Side-chain changes in a minibinder against a DUF4942 protein

A helical surface that mixes hydrophobic, polar and charged side chains poses a chemical problem: a binder must cover the greasy parts without stranding polar groups away from water. Here that surface belongs to a DUF4942 domain-containing protein from Gammaproteobacteria, and its partner is an 86-residue minibinder. All structures and binding effects described here come from prediction rather than measurement.

Target sequence: MSIENTLIDELNTSENTGDIIPSVPIDLIIAQRTAGIAAFMEGLEKLREAELLFAAAAEKDWFSGLDEIVASGRRCRKENEIEALRRRVARCVDSSIWTRLMTQTGMFTFMSSEQHDKWTDRVYSEECPEVTLDNVISTFQHLHASKNETFVTGIIDVFRKLSRDYKTNNPCRLGKKIILEGVLSINISRNRYASVRTNAQNWINDLARAFCLIDNKNVPDSRIAEGSQYRDFINLNSYTLNGVFTCEWFTIKSFWKGSAHVTFTRPDLVDKINEIVASRYPDALPSRV

Starting binder: GFGKMIRFLASIIDSDEADVAASKSLSPGQKREQNAEIARQRADLRRIAAAAAKPGLSPGEKEKIARQLTDLFIRVWSFPPAGVNQ

Modelled complex:
Amino acid sequence: MSIENTLIDELNTSENTGDIIPSVPIDLIIAQRTAGIAAFMEGLEKLREAELLFAAAAEKDWFSGLDEIVASGRRCRKENEIEALRRRVARCVDSSIWTRLMTQTGMFTFMSSEQHDKWTDRVYSEECPEVTLDNVISTFQHLHASKNETFVTGIIDVFRKLSRDYKTNNPCRLGKKIILEGVLSINISRNRYASVRTNAQNWINDLARAFCLIDNKNVPDSRIAEGSQYRDFINLNSYTLNGVFTCEWFTIKSFWKGSAHVTFTRPDLVDKINEIVASRYPDALPSRV
Amino acid sequence: GFGKMIRFLASIIDSDEADVAASKSLSPGQKREQNAEIARQRADLRRIAAAAAKPGLSPGEKEKIARQLTDLFIRVWSFPPAGVNQ
Repeated sequence: MSIENTLIDELNTSENTGDIIPSVPIDLIIAQRTAGIAAFMEGLEKLREAELLFAAAAEKDWFSGLDEIVASGRRCRKENEIEALRRRVARCVDSSIWTRLMTQTGMFTFMSSEQHDKWTDRVYSEECPEVTLDNVISTFQHLHASKNETFVTGIIDVFRKLSRDYKTNNPCRLGKKIILEGVLSINISRNRYASVRTNAQNWINDLARAFCLIDNKNVPDSRIAEGSQYRDFINLNSYTLNGVFTCEWFTIKSFWKGSAHVTFTRPDLVDKINEIVASRYPDALPSRV
Repeated sequence: GFGKMIRFLASIIDSDEADVAASKSLSPGQKREQNAEIARQRADLRRIAAAAAKPGLSPGEKEKIARQLTDLFIRVWSFPPAGVNQ
């Protein structure tokens, strides 16, 4: 016999006058407390299940980023508030799913660093398209229709850098060697040292990407790609600027005035790049004069 | 259904075939290699479509078809850059 039953029996026996005046009985308080704890633990388990499903959909080991949504959304009561909450949750996971799809299809490998950043900014904004079959199809139809233009624009982005150096580079084609200005940041403190500017690192990555794609090779992740390898090489040689960086597509000799000389080692691929540019875009490059 | 994705992949394969035919940068040997891959993709899509059209598919059969479609989607999209086809 529980304590609850004993208290109820006492209320029902000697003092019952035909009307029971409601009170807050201790057994109801305990039942509400116990049910509330159980509901809370079930809610946490459901959130954990959701995070596991989102991690699976995004191909991640775990998924985070829902804490702020949970904290602010606990007070949503009206249908429009609940729908807005659902959309916020969807955008949180959908940005990761779009990133997975772009990575797995190799679409990022056709993009310059600038194009990649613009895509990323859009999908991590309020403009993120909802992941539905119709939206995946329409998005990839559009990406497919523009795929050649995306690739050529990425190559032209390399040439846009070259056009700022009228004396040493042909803005319409790659030669056997190109000279890049503004590649290194030179610090003149206690000891002179050099570092690779981020724009130059990205530009070298973009150039190497074009070679990879034309040679039917895998494009490495940007963190380990040729521009990032060059940065690491300069970091190891920052006080001397000794040596020549070498990769499959080119070599880079670096100079204290902040310039770099890129010498191509695959003239067959240089010819293919130049043919692509010449076939498409005399008008897309800046005026030489 | 699988119908939307199947029709979508068919349209992309058809578009890729047209791009290979129109390419001025691909050699005749490269065109033959690309067309051979397109034919393999089309054959795989037809096989998946036939399996999807069977009545009474089990959940396990549906899961297998979905995996095959996803793998084919990735393969179709990994087809050489459009710039190479120009």

Initially, binder helix 1 meets the target through K4, F8, I12 and D16, and helix 3 through F73, I74, W77, F79, P81 and G83. Each mutant is built on and compared with the current lead, the best design so far.

The first mutant carries A82N in helix 3, and its predicted interaction keeps roughly the strength of the starting design. Neither alanine nor asparagine holds a steady contact with the target, so the added amide apparently has nothing to pair with. The change is set aside.

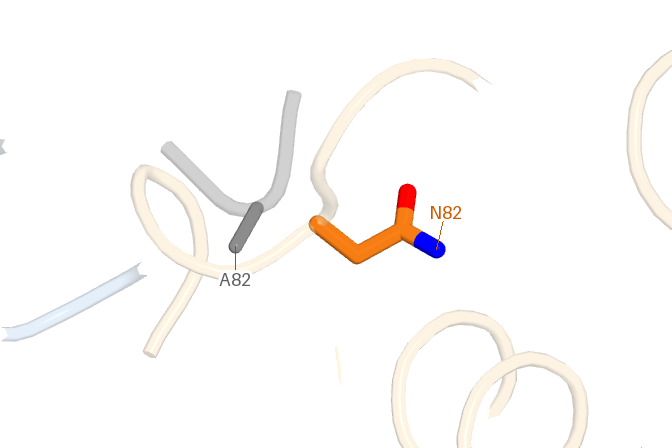
A82N, with no target residue near enough to draw; close-ups show the old side chain in gray, the new one in orange and target residues in blue. Throughout, dashed lines are the polar contacts of just the one model drawn; the description keeps to bonds found in a majority of the models.

With I12Y+F73D+W77Y, computed affinity declines sharply. In the current lead, binder I12 rests against target H144, F73 against target T105 and F140, and W77 against target T105, M107, F140 and H144. The mutant cannot be placed reliably on the target. Putting a charged aspartate beside F140 is a plausible cost, but the blame cannot be divided among the changes, and all are dropped.

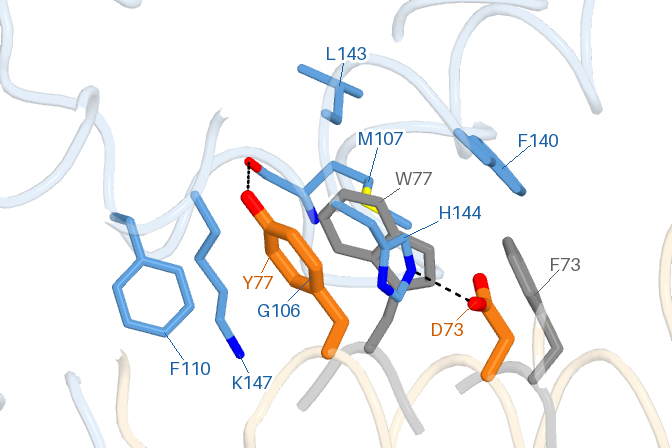
W77Y and F73D, with target residues including M107, F140 and H144.

Next comes S78N in helix 3, where predicted affinity improves over the current lead. Serine only grazes target Q104 and T105. The longer asparagine hydrogen-bonds to the backbone of Q104, while its own backbone bonds with that of T105. Its extra reach probably lets it satisfy an available main-chain group. This mutant becomes the current lead.

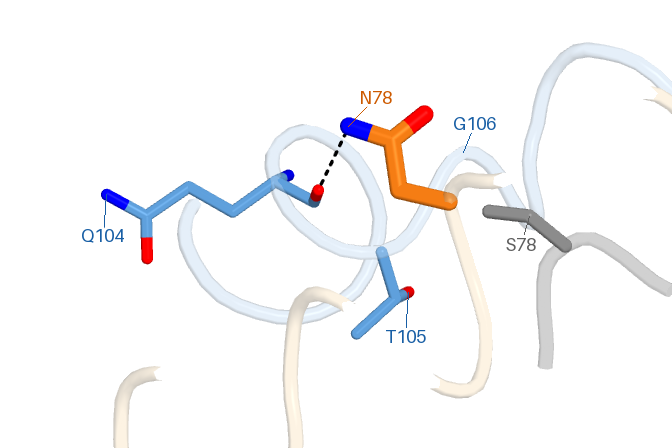
S78N beside target Q104, T105 and G106.

After K4N in helix 1, modelled affinity for the target is greatly reduced. Lysine forms a salt bridge with target D134, which a short, neutral asparagine cannot reproduce, and no dependable binding arrangement emerges. Lysine stays.

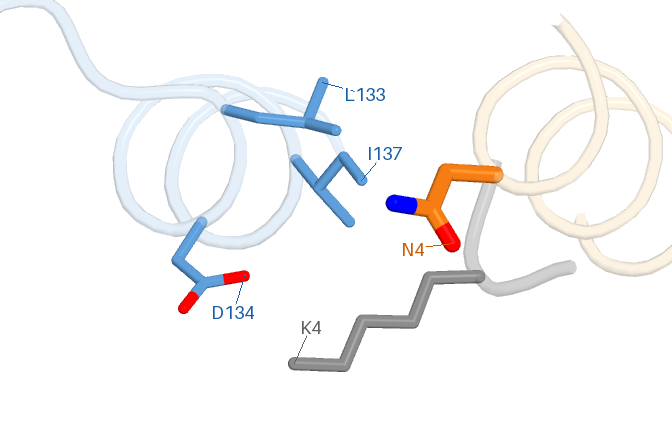
K4N beside target L133, D134 and I137.

Once K4I is introduced, the binder is expected to hold the target far more loosely, and its placement is again uncertain. Isoleucine might seem suited to nearby target L133 and I137, but it also gives up the salt bridge. Since polar and hydrophobic replacements both fare badly, lysine's charge and reach are probably what matter, and it is retained.

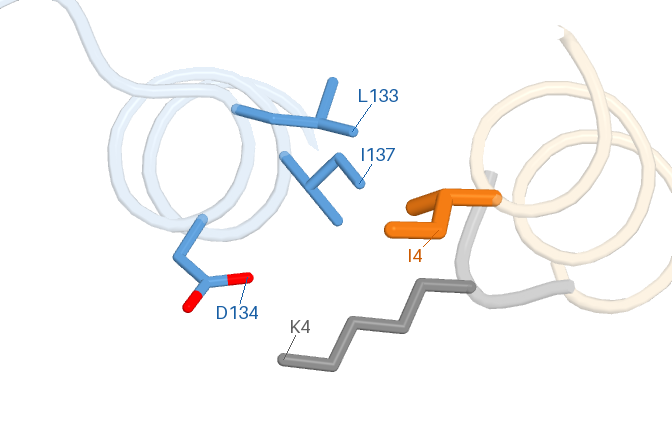
K4I beside target L133, D134 and I137.

The predicted interaction of the Q34L+F73V+P80S mutant loses much of its strength against the current lead. Valine at 73 still meets target T105 but no longer reaches F140. Position 34 in helix 2 only brushes target N216 either way, and S80 picks up faint contact with target F110 and K147. The binder shifts: W77 leaves target T105 and gains a backbone hydrogen bond to K147, while N78 loses its backbone bond to T105. Removing the ring at 73 may be responsible, though it is not tested alone. The set is discarded.

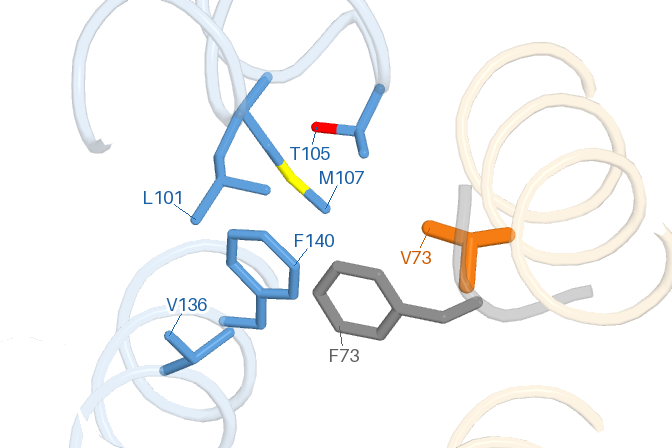
F73V, with target residues including T105, V136 and F140.

In silico, the affinity of F73Q+I74T+G83M declines steeply. Glutamine at 73 still lies against target T105 and F140, threonine at 74 hydrogen-bonds to the target Q104 backbone, and methionine at 83 reaches target F151 and L213. The binder moves, and N78 loses its backbone bond to T105. These contacts do not readily explain so large a drop, though polar side chains at 73 and 74 may shed water at a cost they cannot repay. None of the changes is kept.

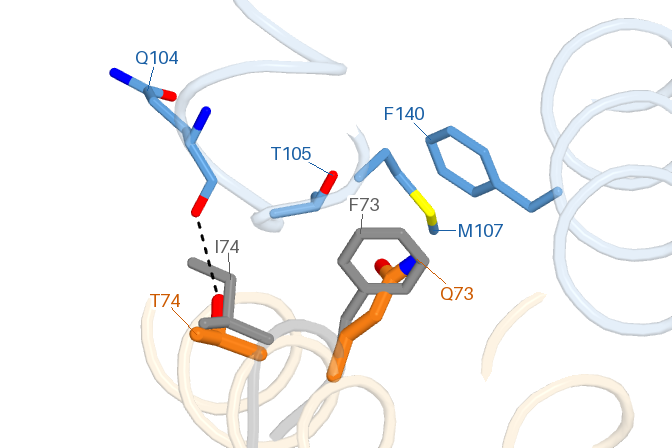
F73Q and I74T with target Q104, T105, M107 and F140.

For I74F, predicted affinity is improved over the current lead. Isoleucine leans on target Q104, whereas phenylalanine spreads across L101, Q104 and T105, suggesting that a broad ring covers this stretch of helix better. Elsewhere, binder S15 replaces D16 as a hydrogen-bond partner of target H144. The backbone bond between N78 and target T105 disappears here too, so it seems dispensable. I74F joins S78N in the current lead.

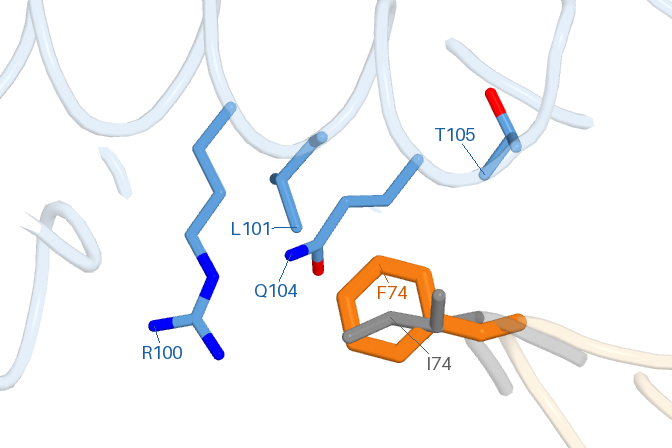
I74F beside target R100, L101, Q104 and T105.

Computed affinity after P81F, late in helix 3, is essentially unchanged. Proline contacts target F110 and K147, while phenylalanine contacts F110 and F151. This looks like an even trade, and the current lead stands.

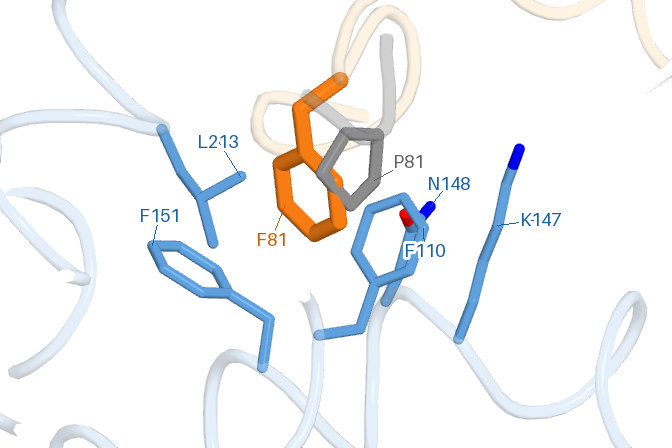
P81F, with target residues including F110, K147 and F151.

With P80S+P81F+Q86N in place, the binder is predicted to grip the target more tightly. Where P80 only skimmed the surface, serine hydrogen-bonds to target H144, and F81 now nestles among target M107, F110, H144 and K147. N86, in the terminal loop, makes no lasting contact. As the binder resettles, D16 takes H144 back from S15, D19 forms a salt bridge with target K147, and W77 bonds to the target T105 backbone, although F73 loses target V136 and F140. P81F was neutral alone and P80S appeared in a losing set, so the benefit may depend on the combination. All three changes are carried forward.

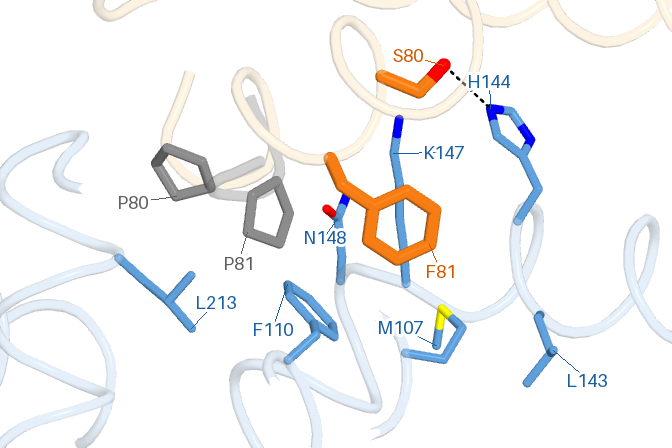
P81F and P80S, with target residues including M107, F110, H144 and K147.

When A82N is made in this new background, the modelled interaction loses strength against the current lead. Alanine lightly touches target N216, while asparagine makes only glancing contacts with target G106, T109 and K217 through V219. The binder shifts, and although F73 and F74 recover some packing, W77 loses target M107, L143 and its bond to T105. Disturbing the tryptophan may explain why a formerly neutral change now costs something. Alanine stays.

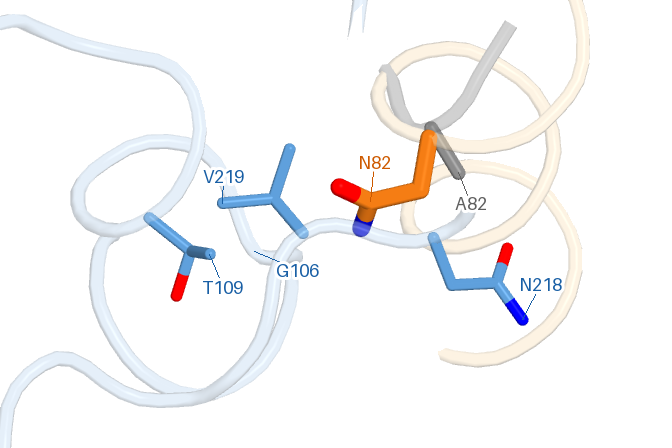
A82N with target G106, T109, N218 and V219.

In silico, I12E in helix 1 lowers affinity relative to the current lead. Glutamate preserves isoleucine's packing against target H144 and adds a hydrogen bond to it. However, the binder repositions, D16 loses its links to target H144 and K147, and F8 comes off target F140. The new carboxylate may compete with D16, and gains at binder S15 and F73 apparently do not compensate. The change is dropped.

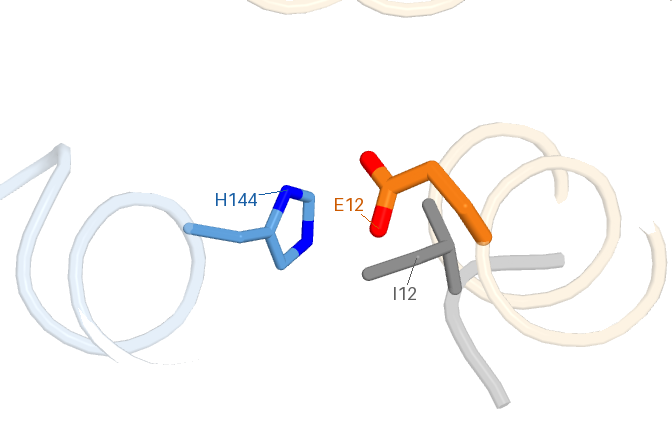
I12E beside target H144.

For G29A in helix 2, predicted affinity is about that of the current lead. Alanine generally suits a helix better than glycine, but neither residue engages the target steadily here. Glycine remains.

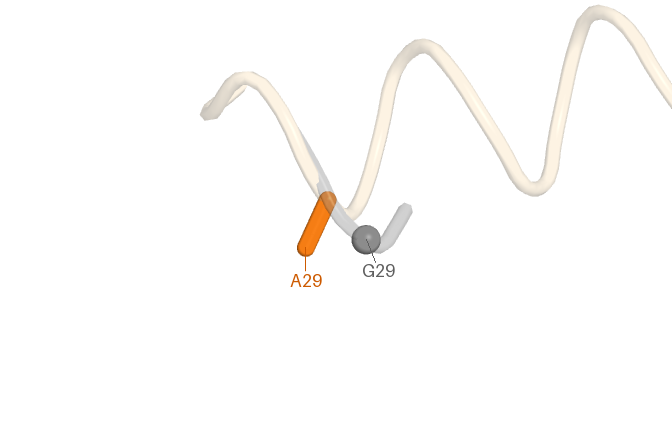
G29A, with no target residue near enough to draw.

After P59A in helix 3, expected affinity is effectively unchanged. This position has no persistent target contact with either side chain, which probably explains the indifference. The change is not adopted.

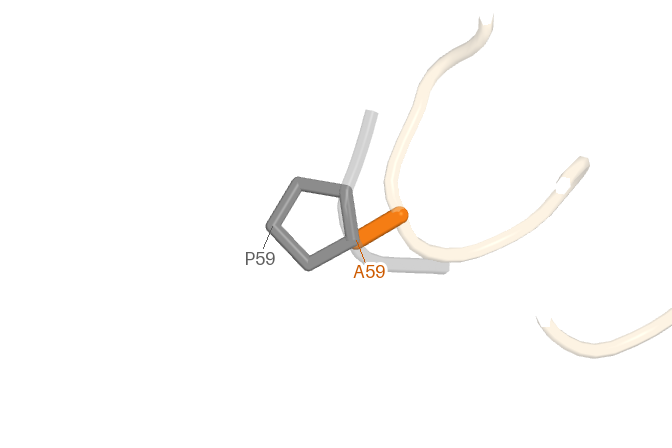
P59A, with no target residue near enough to draw.

The best design overall carries I74F+S78N+P80S+P81F+Q86N. It is predicted to bind far better than the start, with a confidently modelled interface.

Final binder: GFGKMIRFLASIIDSDEADVAASKSLSPGQKREQNAEIARQRADLRRIAAAAAKPGLSPGEKEKIARQLTDLFFRVWNFSFAGVNN

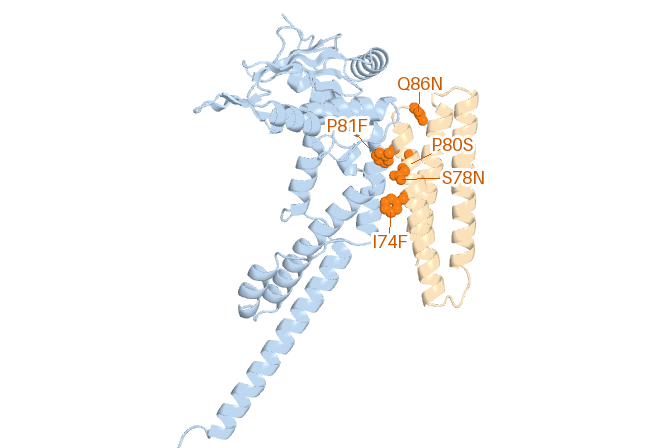
The final complex, with the target in pale blue, the binder in pale orange and side chains that differ from the start as orange spheres.

On binder helix 1, the predictions favor a long, positive side chain at 4 to pair with target D134, and isoleucine over glutamate at 12. The final model also places F8 on target I137, F140 and Q141, acidic D16 by H144 and K147, and D19 by K147, though these positions are never varied.

On helix 3, they favor aromatic residues at 73, 74 and 77, covering the target around Q104, T105, M107 and F140, along with asparagine at 78. Serine at 80 and phenylalanine at 81 suit the area around target H144 and F110 when introduced together with Q86N, and binder V84 and N85 extend the interface to target F151 and I214. The predictions argue against neutralizing K4, against combinations that shrink F73 or make it polar, and against polar additions at 12 or 82 that unsettle existing contacts.